# Designing a minibinder against a Sphaerobolus stellatus lectin domain

An isoleucine in a surface loop was the focus of this site on the CCL2-like lectin domain-containing protein from Sphaerobolus stellatus, offering both a backbone to pair with and a nonpolar side chain to bury. Every structure here was modelled, and every effect on binding was computed rather than measured.

Target sequence: MQFLYIFTAFLLAPQVSFSLVTSPADGHYAILNAIISPQGSPVAITFNGNGNAAIVTPFIPGALNQTWTLTSASATTQTVHSTLNGLEVQPATGGDFIIVATPAGNAWTITTGTYTLIQNTRNTTSVGVAASTSGETVTIISGSGTSRERWVLLPV

Starting 65-residue binder: MEIEDNKYYVKLPRDGYIYAEAEEEDDDLIVTITYFKGNNSYRFSFILEKDITIEEFIEWFLKQI

Computed backbone of the complex, before any changes:
């Protein structure tokens, strides 16, 4: 049994600050909702057609419609594009949800700490879902830090 | 998987390992995973609704990476 030896090696290894809030590295990610429900697979942000609201669906490793490219737009913001087709994640006009549509340079404040938050740069709202359940629309909600607005960026 | 006092450690088949720690919050279990691979480290936090065991979740997570 190696658990004590392994724990010692872990304690000596990282210089990562677990309390700091940072922007994620540019790259390709699946974006999973942090809530794991007993009746379903974890859900990931999913491309649902050009100009349509994004939804969450069960995470499938390697699925291109669940792969997103984060690219620095400024020191503190990043654009988010479907890796499948290059369409851009944007706030919907006249609604409280996100769409995936023709790129317009829409940047987000994306921060990782205990959880990943994806925040609108124009106000304090955040990307979230009403429930961590397949088919739910990806929404823009009050940036209060509730569990439904918490995400996990899984590098792919 | 090696387990001690709500702390979980897994040596990965490829280069790397994960360290997971669980904390209760109301009826939910907050699992924080630190994933080390090469010179990189990643931290993920998940909220497990009740009736999901940590062992089941870690086994699922290992299949994703």

That isoleucine was target I36. Binder I47, in strand 5, made backbone hydrogen bonds with target A34 and I36, and E49 continued the pairing into the following loop. Binder F46, L48, I52 and F57 gathered around I36, while binder Y42 and F44 lay against the target's C-terminal strand.

## Y17->M and W60->I

Binder Y17, in strand 3, had no lasting target contact, while W60, in the helix, rested on target L32 and P42. In summary, the prediction was a neutral change, and the starting design stayed.

I60 kept only P42, but the binder shifted, bringing its F46 onto target L32 and its E49 onto target P38. These gains may have offset the loss of the ring.

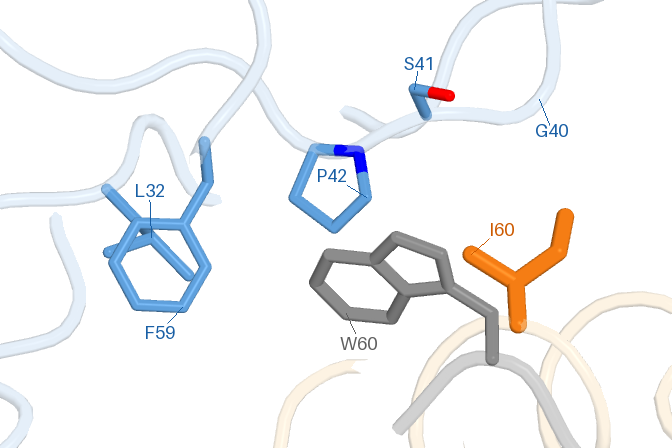
W60->I near target L32, P42 and F59, with the old side chain gray, the new one orange and target residues blue. Here and below, any dashes link polar atoms that lie close in one sampled model; a bond that most other predictions lack is treated as absent in the text.

## S45->K

Binder S45, in strand 5, hydrogen-bonded to the backbone of target T114 and touched Y115. The computed effect was favorable for binding, and the replacement was carried forward.

K45 gave up the hydrogen bond and lay against both T114 and Y115. Its long hydrocarbon stem probably covered this patch better than serine could.

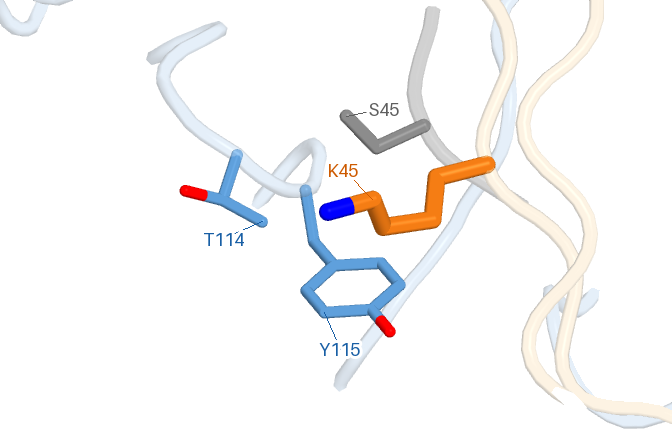
S45->K beside target T114 and Y115.

## K11->Y, Y42->F and F44->K

Binder K11, in strand 2, had no regular partner. In strand 5, Y42 touched target P155, and F44 covered target V152, L154 and P155. All told, this variant was predicted to bind far more weakly than the best design so far, and was dropped.

No reliable pose emerged. Putting a charge on the nonpolar patch under F44 was the likeliest cause, although that replacement was not isolated.

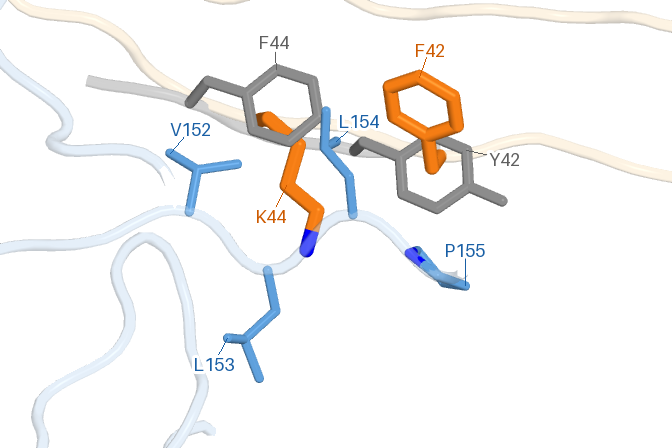
F44->K and Y42->F beside target V152, L154 and P155.

## F44->Y and L48->A

In strand 5, binder F44 lay on target V152, L154 and P155, and binder L48 on target I36. The prediction amounted to a large setback, and neither replacement was kept.

The binder could not be placed with confidence. The added hydroxyl may have been costly to bury, alanine may have left I36 exposed, or both.

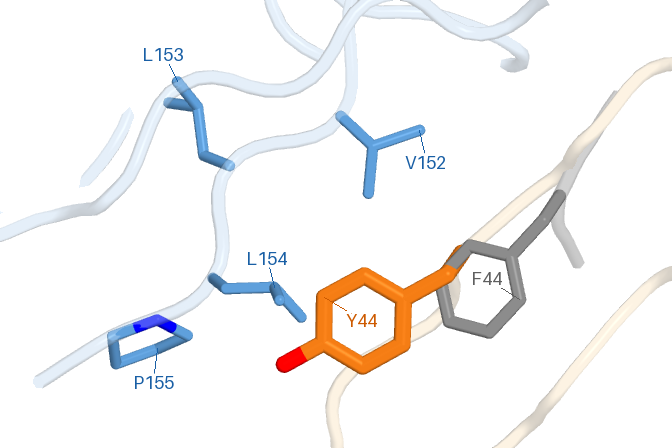
F44->Y beside target V152, L154 and P155.

## G38->N and L48->M

Binder G38 sat in a loop without a steady target partner, while L48 leaned on target I36. The modelled effect on binding was strongly unfavorable, so the pair was discarded.

M48 still reached I36, but the pose moved and binder F46 picked up target A34. Flexible methionine may have fitted less snugly, or the loop may have needed glycine's backbone freedom.

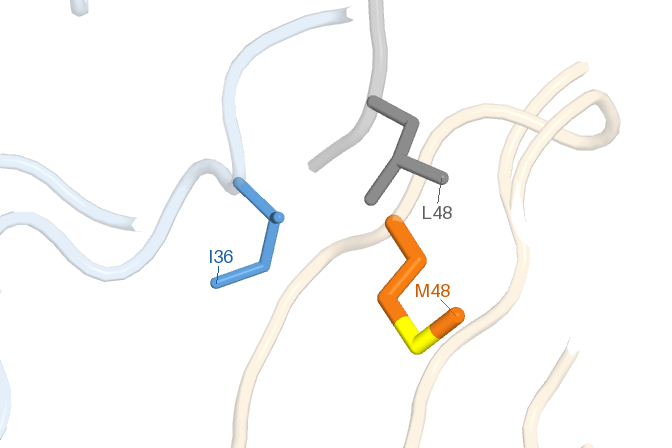
L48->M beside target I36.

## I30->T, K45->V and E49->D

Binder I30, in strand 4, grazed target Y115, and K45 covered target T114 and Y115. Besides its backbone bond to target I36, binder E49 touched target I35 and S37 and hydrogen-bonded to S37. Overall, the variant was expected to bind more weakly and was set aside.

In a shifted pose, T30 lost contact, V45 kept only Y115, and binder I47 left Y115. D49 retained the backbone bond but exchanged I35 and S37 for target P38. Binder R43 gained hydrogen bonds to the backbone of target G113 and T114, apparently too little to compensate for the shorter side chains.

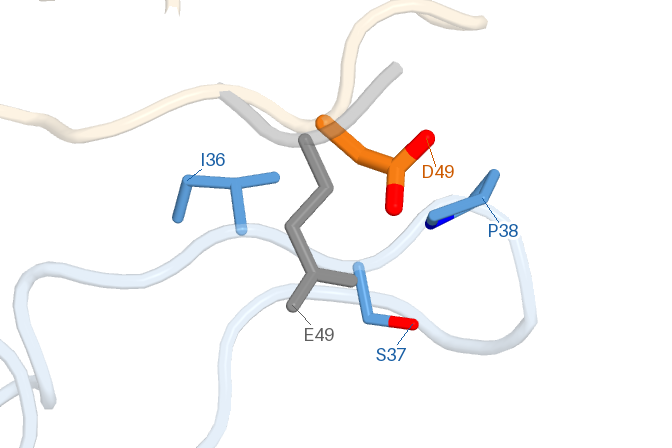
E49->D near target I36, S37 and P38, with the old binder laid onto the new pose.

## K45->A

Binder K45 stretched across target T114 and Y115. The predicted result was a setback, and lysine stayed.

A45 still touched both residues, in an altered pose that brought binder D51 against target P38. A methyl group presumably buried less of the patch than the lysine stem had.

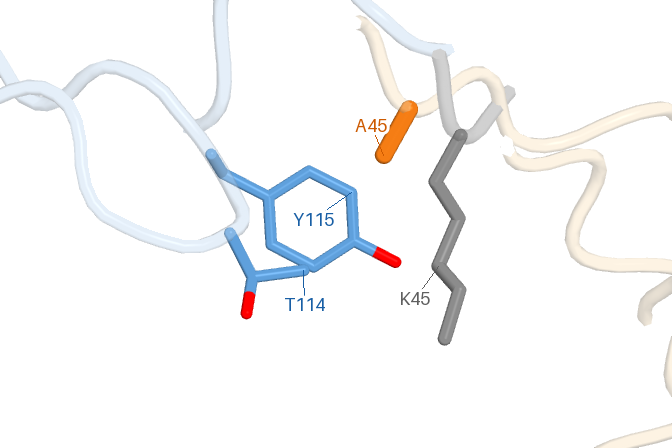
K45->A beside target T114 and Y115.

## D15->Q and K45->L

Binder D15, in strand 3, made no persistent contact, whereas K45 met target T114 and Y115. The computed effect was neutral for binding, and the best design so far was unchanged.

Q15 found no partner, L45 touched only T114, and binder I47 lost Y115. The tolerance of leucine suggested that hydrocarbon reach mattered more at position 45 than positive charge.

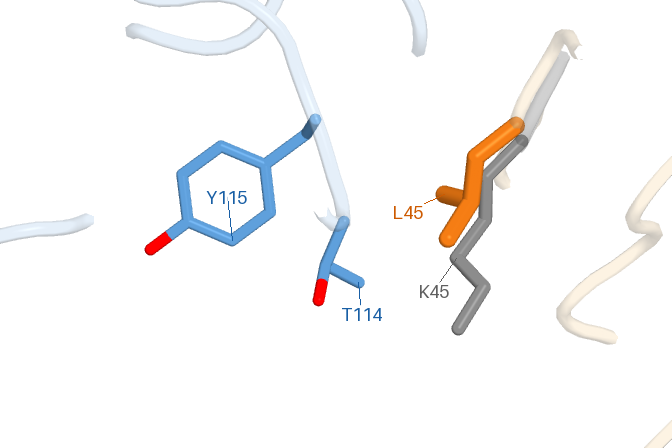
K45->L beside target T114 and Y115.

## D15->G and D28->N

Neither binder D15, in strand 3, nor D28, in strand 4, consistently touched the target. Taken together, the replacements were predicted to strengthen binding, and both were carried forward.

The new residues made no steady contacts either, so the interface did not explain the gain. Removing negative charge might have helped indirectly.

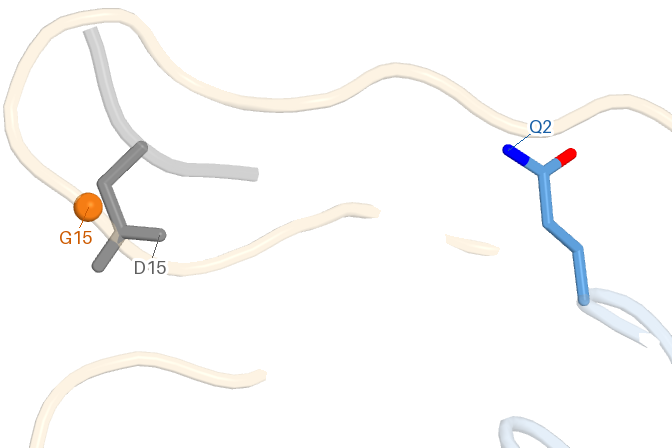
D15->G with target Q2.

## F36->V, R43->E and D51->G

Binder F36 in strand 4, R43 in strand 5 and D51 in the next loop all lacked stable target contacts. In sum, the prediction was an improvement, and this variant became the best design so far.

V36 and E43 remained without partners, and G51 only brushed target P38. Glycine may have eased the loop into place, but the contacts singled out no replacement.

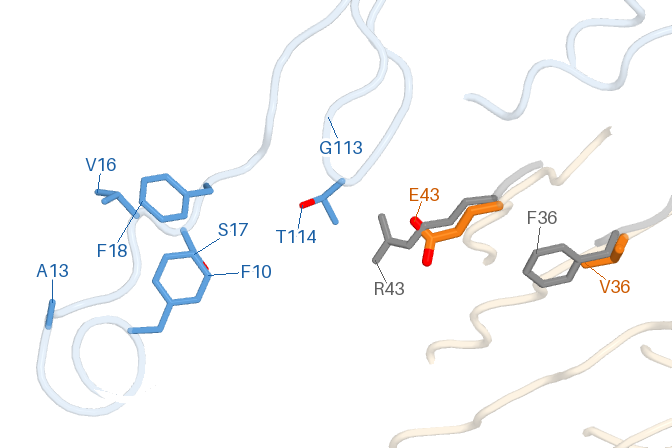
R43->E and F36->V with target F10, F18, G113 and T114 among the residues drawn.

## I47->V, I52->L and Q64->K

Alongside its backbone pairing, binder I47 touched target A34, I35, Y115 and S147. Binder I52, in the loop, met target I36, S37 and P38, and Q64, in the helix, met target F59 and P61. The modelled effect was unfavorable for binding, and none was retained.

V47 kept the pairing but lost Y115, while L52 and K64 kept their partners. That same loss had been tolerated alongside K45->L, so subtler changes in fit may have contributed.

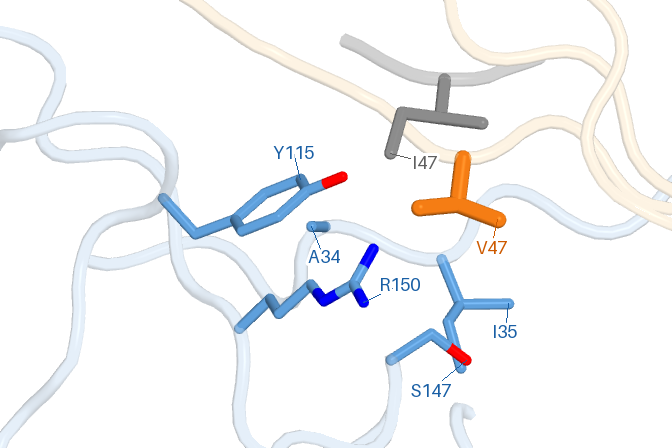
I47->V among target A34, I35, Y115 and S147.

## F46->G

Binder F46, in strand 5, bridged target I36 and V152. All told, the variant was predicted to bind much more weakly, and phenylalanine stayed.

The model gave no dependable pose. Glycine probably left a cavity between the target's loop and strand, and may also have loosened the binder's own strand.

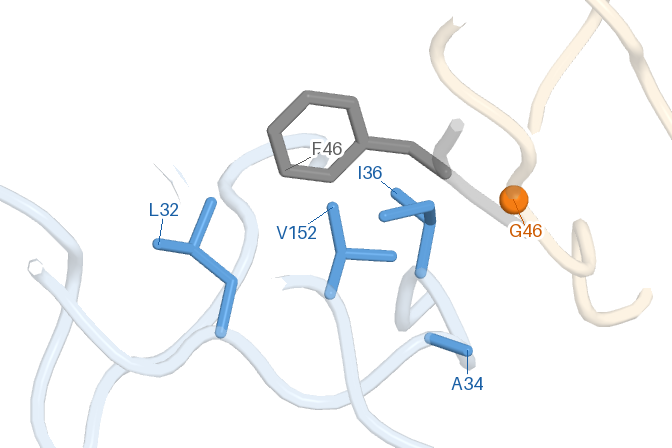
F46->G among target L32, A34, I36 and V152.

## K45->R, E49->I and G51->E

Binder K45 lay on target T114 and Y115, E49 engaged target I35 through S37, and G51 skimmed target P38. The computed verdict was a major setback, and the variant was dropped.

R45 kept its partners and added a hydrogen bond to the T114 backbone. I49 preserved the packing and backbone pairing but lost the hydrogen bond to S37, and E51 lost P38. The missing S37 bond was a plausible cause, as was the return of an acid to position 51.

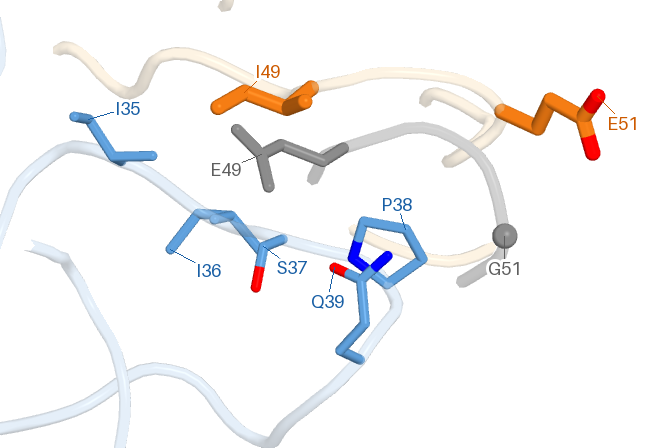
E49->I and G51->E along target I35 through Q39.

## E49->D, K50->N and F61->Y

Binder E49 held target I35 through S37, its loop neighbor K50 grazed target P38, and F61, in the helix, just reached target L154. The predicted effect on binding was severely unfavorable, and nothing was carried forward.

Without a trustworthy pose, new contacts could not be read. Aspartate had lost the S37 hydrogen bond earlier and may have been too short again, though the other replacements could have contributed.

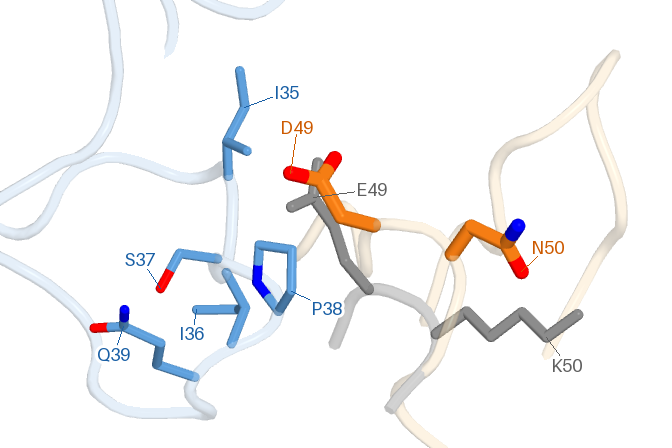
E49->D and K50->N along target I35 through Q39.

## F57->E

Binder F57 reached from the helix onto target I36. On balance, the variant was expected to bind far more weakly and was rejected.

E57 made only glancing contact with I36, and binder Q64 lost target P61. A carboxylate was probably costly in this nonpolar cluster and may have unsettled the helix.

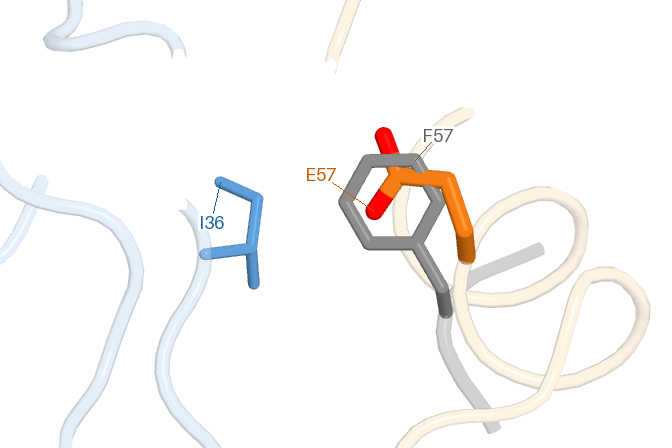
F57->E beside target I36.

## K50->E

Binder K50, in the loop, lightly touched target P38. The prediction came to a neutral change, and lysine was retained.

E50 touched P38 just as lightly. The side chain probably faced mostly solvent, where either charge could be accommodated.

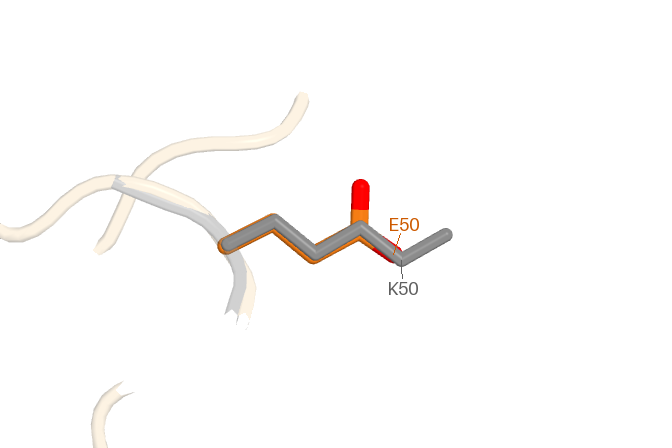
K50->E, with no target residue close enough to be drawn.

## L48->F

Binder L48, at the end of strand 5, rested against target I36. The computed effect was very unfavorable for binding, so leucine stayed.

F48 still met I36, but the binder shifted and its E49 gained target P38. With the alanine and methionine variants, this isolated replacement suggested that leucine's shape mattered beyond its hydrophobicity.

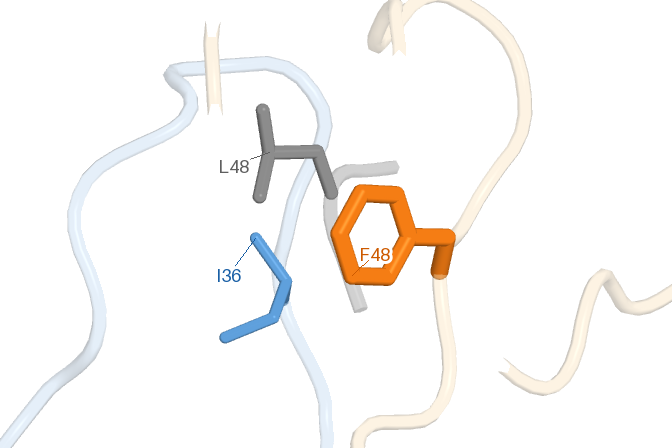
L48->F beside target I36.

## W60->Y

In the best design so far, binder W60 lay on target P42 and F59. All told, this variant was predicted to bind more weakly and was not kept.

Y60 touched target S41 and P42 but not F59, and binder I47 lost target S147. Isoleucine had been tolerated here in an earlier design, so smaller size alone seemed an incomplete explanation. The polar hydroxyl may have suited this patch poorly.

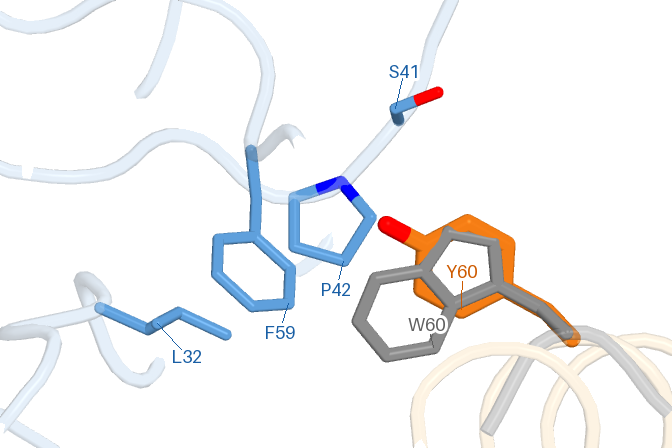
W60->Y near target L32, S41, P42 and F59.

## The final design

The overall best design carried D15->G, D28->N, F36->V, R43->E, S45->K and D51->G. It was predicted to bind far better than the start, with a confidently modelled interface.

Final sequence: MEIEDNKYYVKLPRGGYIYAEAEEEDDNLIVTITYVKGNNSYEFKFILEKGITIEEFIEWFLKQI

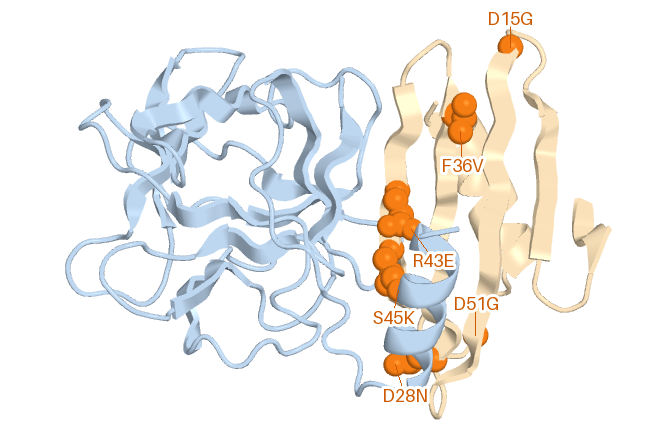
The whole final complex, with the target pale blue, the binder pale orange and side chains that differ from the start as orange spheres.

## What this target wants from a binder

The predictions favored backbone pairing from binder I47 and E49 to the target's A34 to I36 segment, with target I36 enclosed by nonpolar binder residues F46, L48, I52 and F57. Single replacements supported phenylalanine at 46 and 57 and leucine at 48. Combined replacements suggested, less firmly, keeping F44 over target V152, L154 and P155, and E49 for its hydrogen bond to target S37.

Around that core, the predictions favored a long side chain such as lysine at binder position 45, against target T114 and Y115, and tryptophan over tyrosine at 60. Position 50 accepted either charge, and some gains came from positions with little direct contact. They disfavored putting charge into the nonpolar cluster, removing the ring at 46, reshaping L48 and, with less certainty, shortening E49 or making it nonpolar.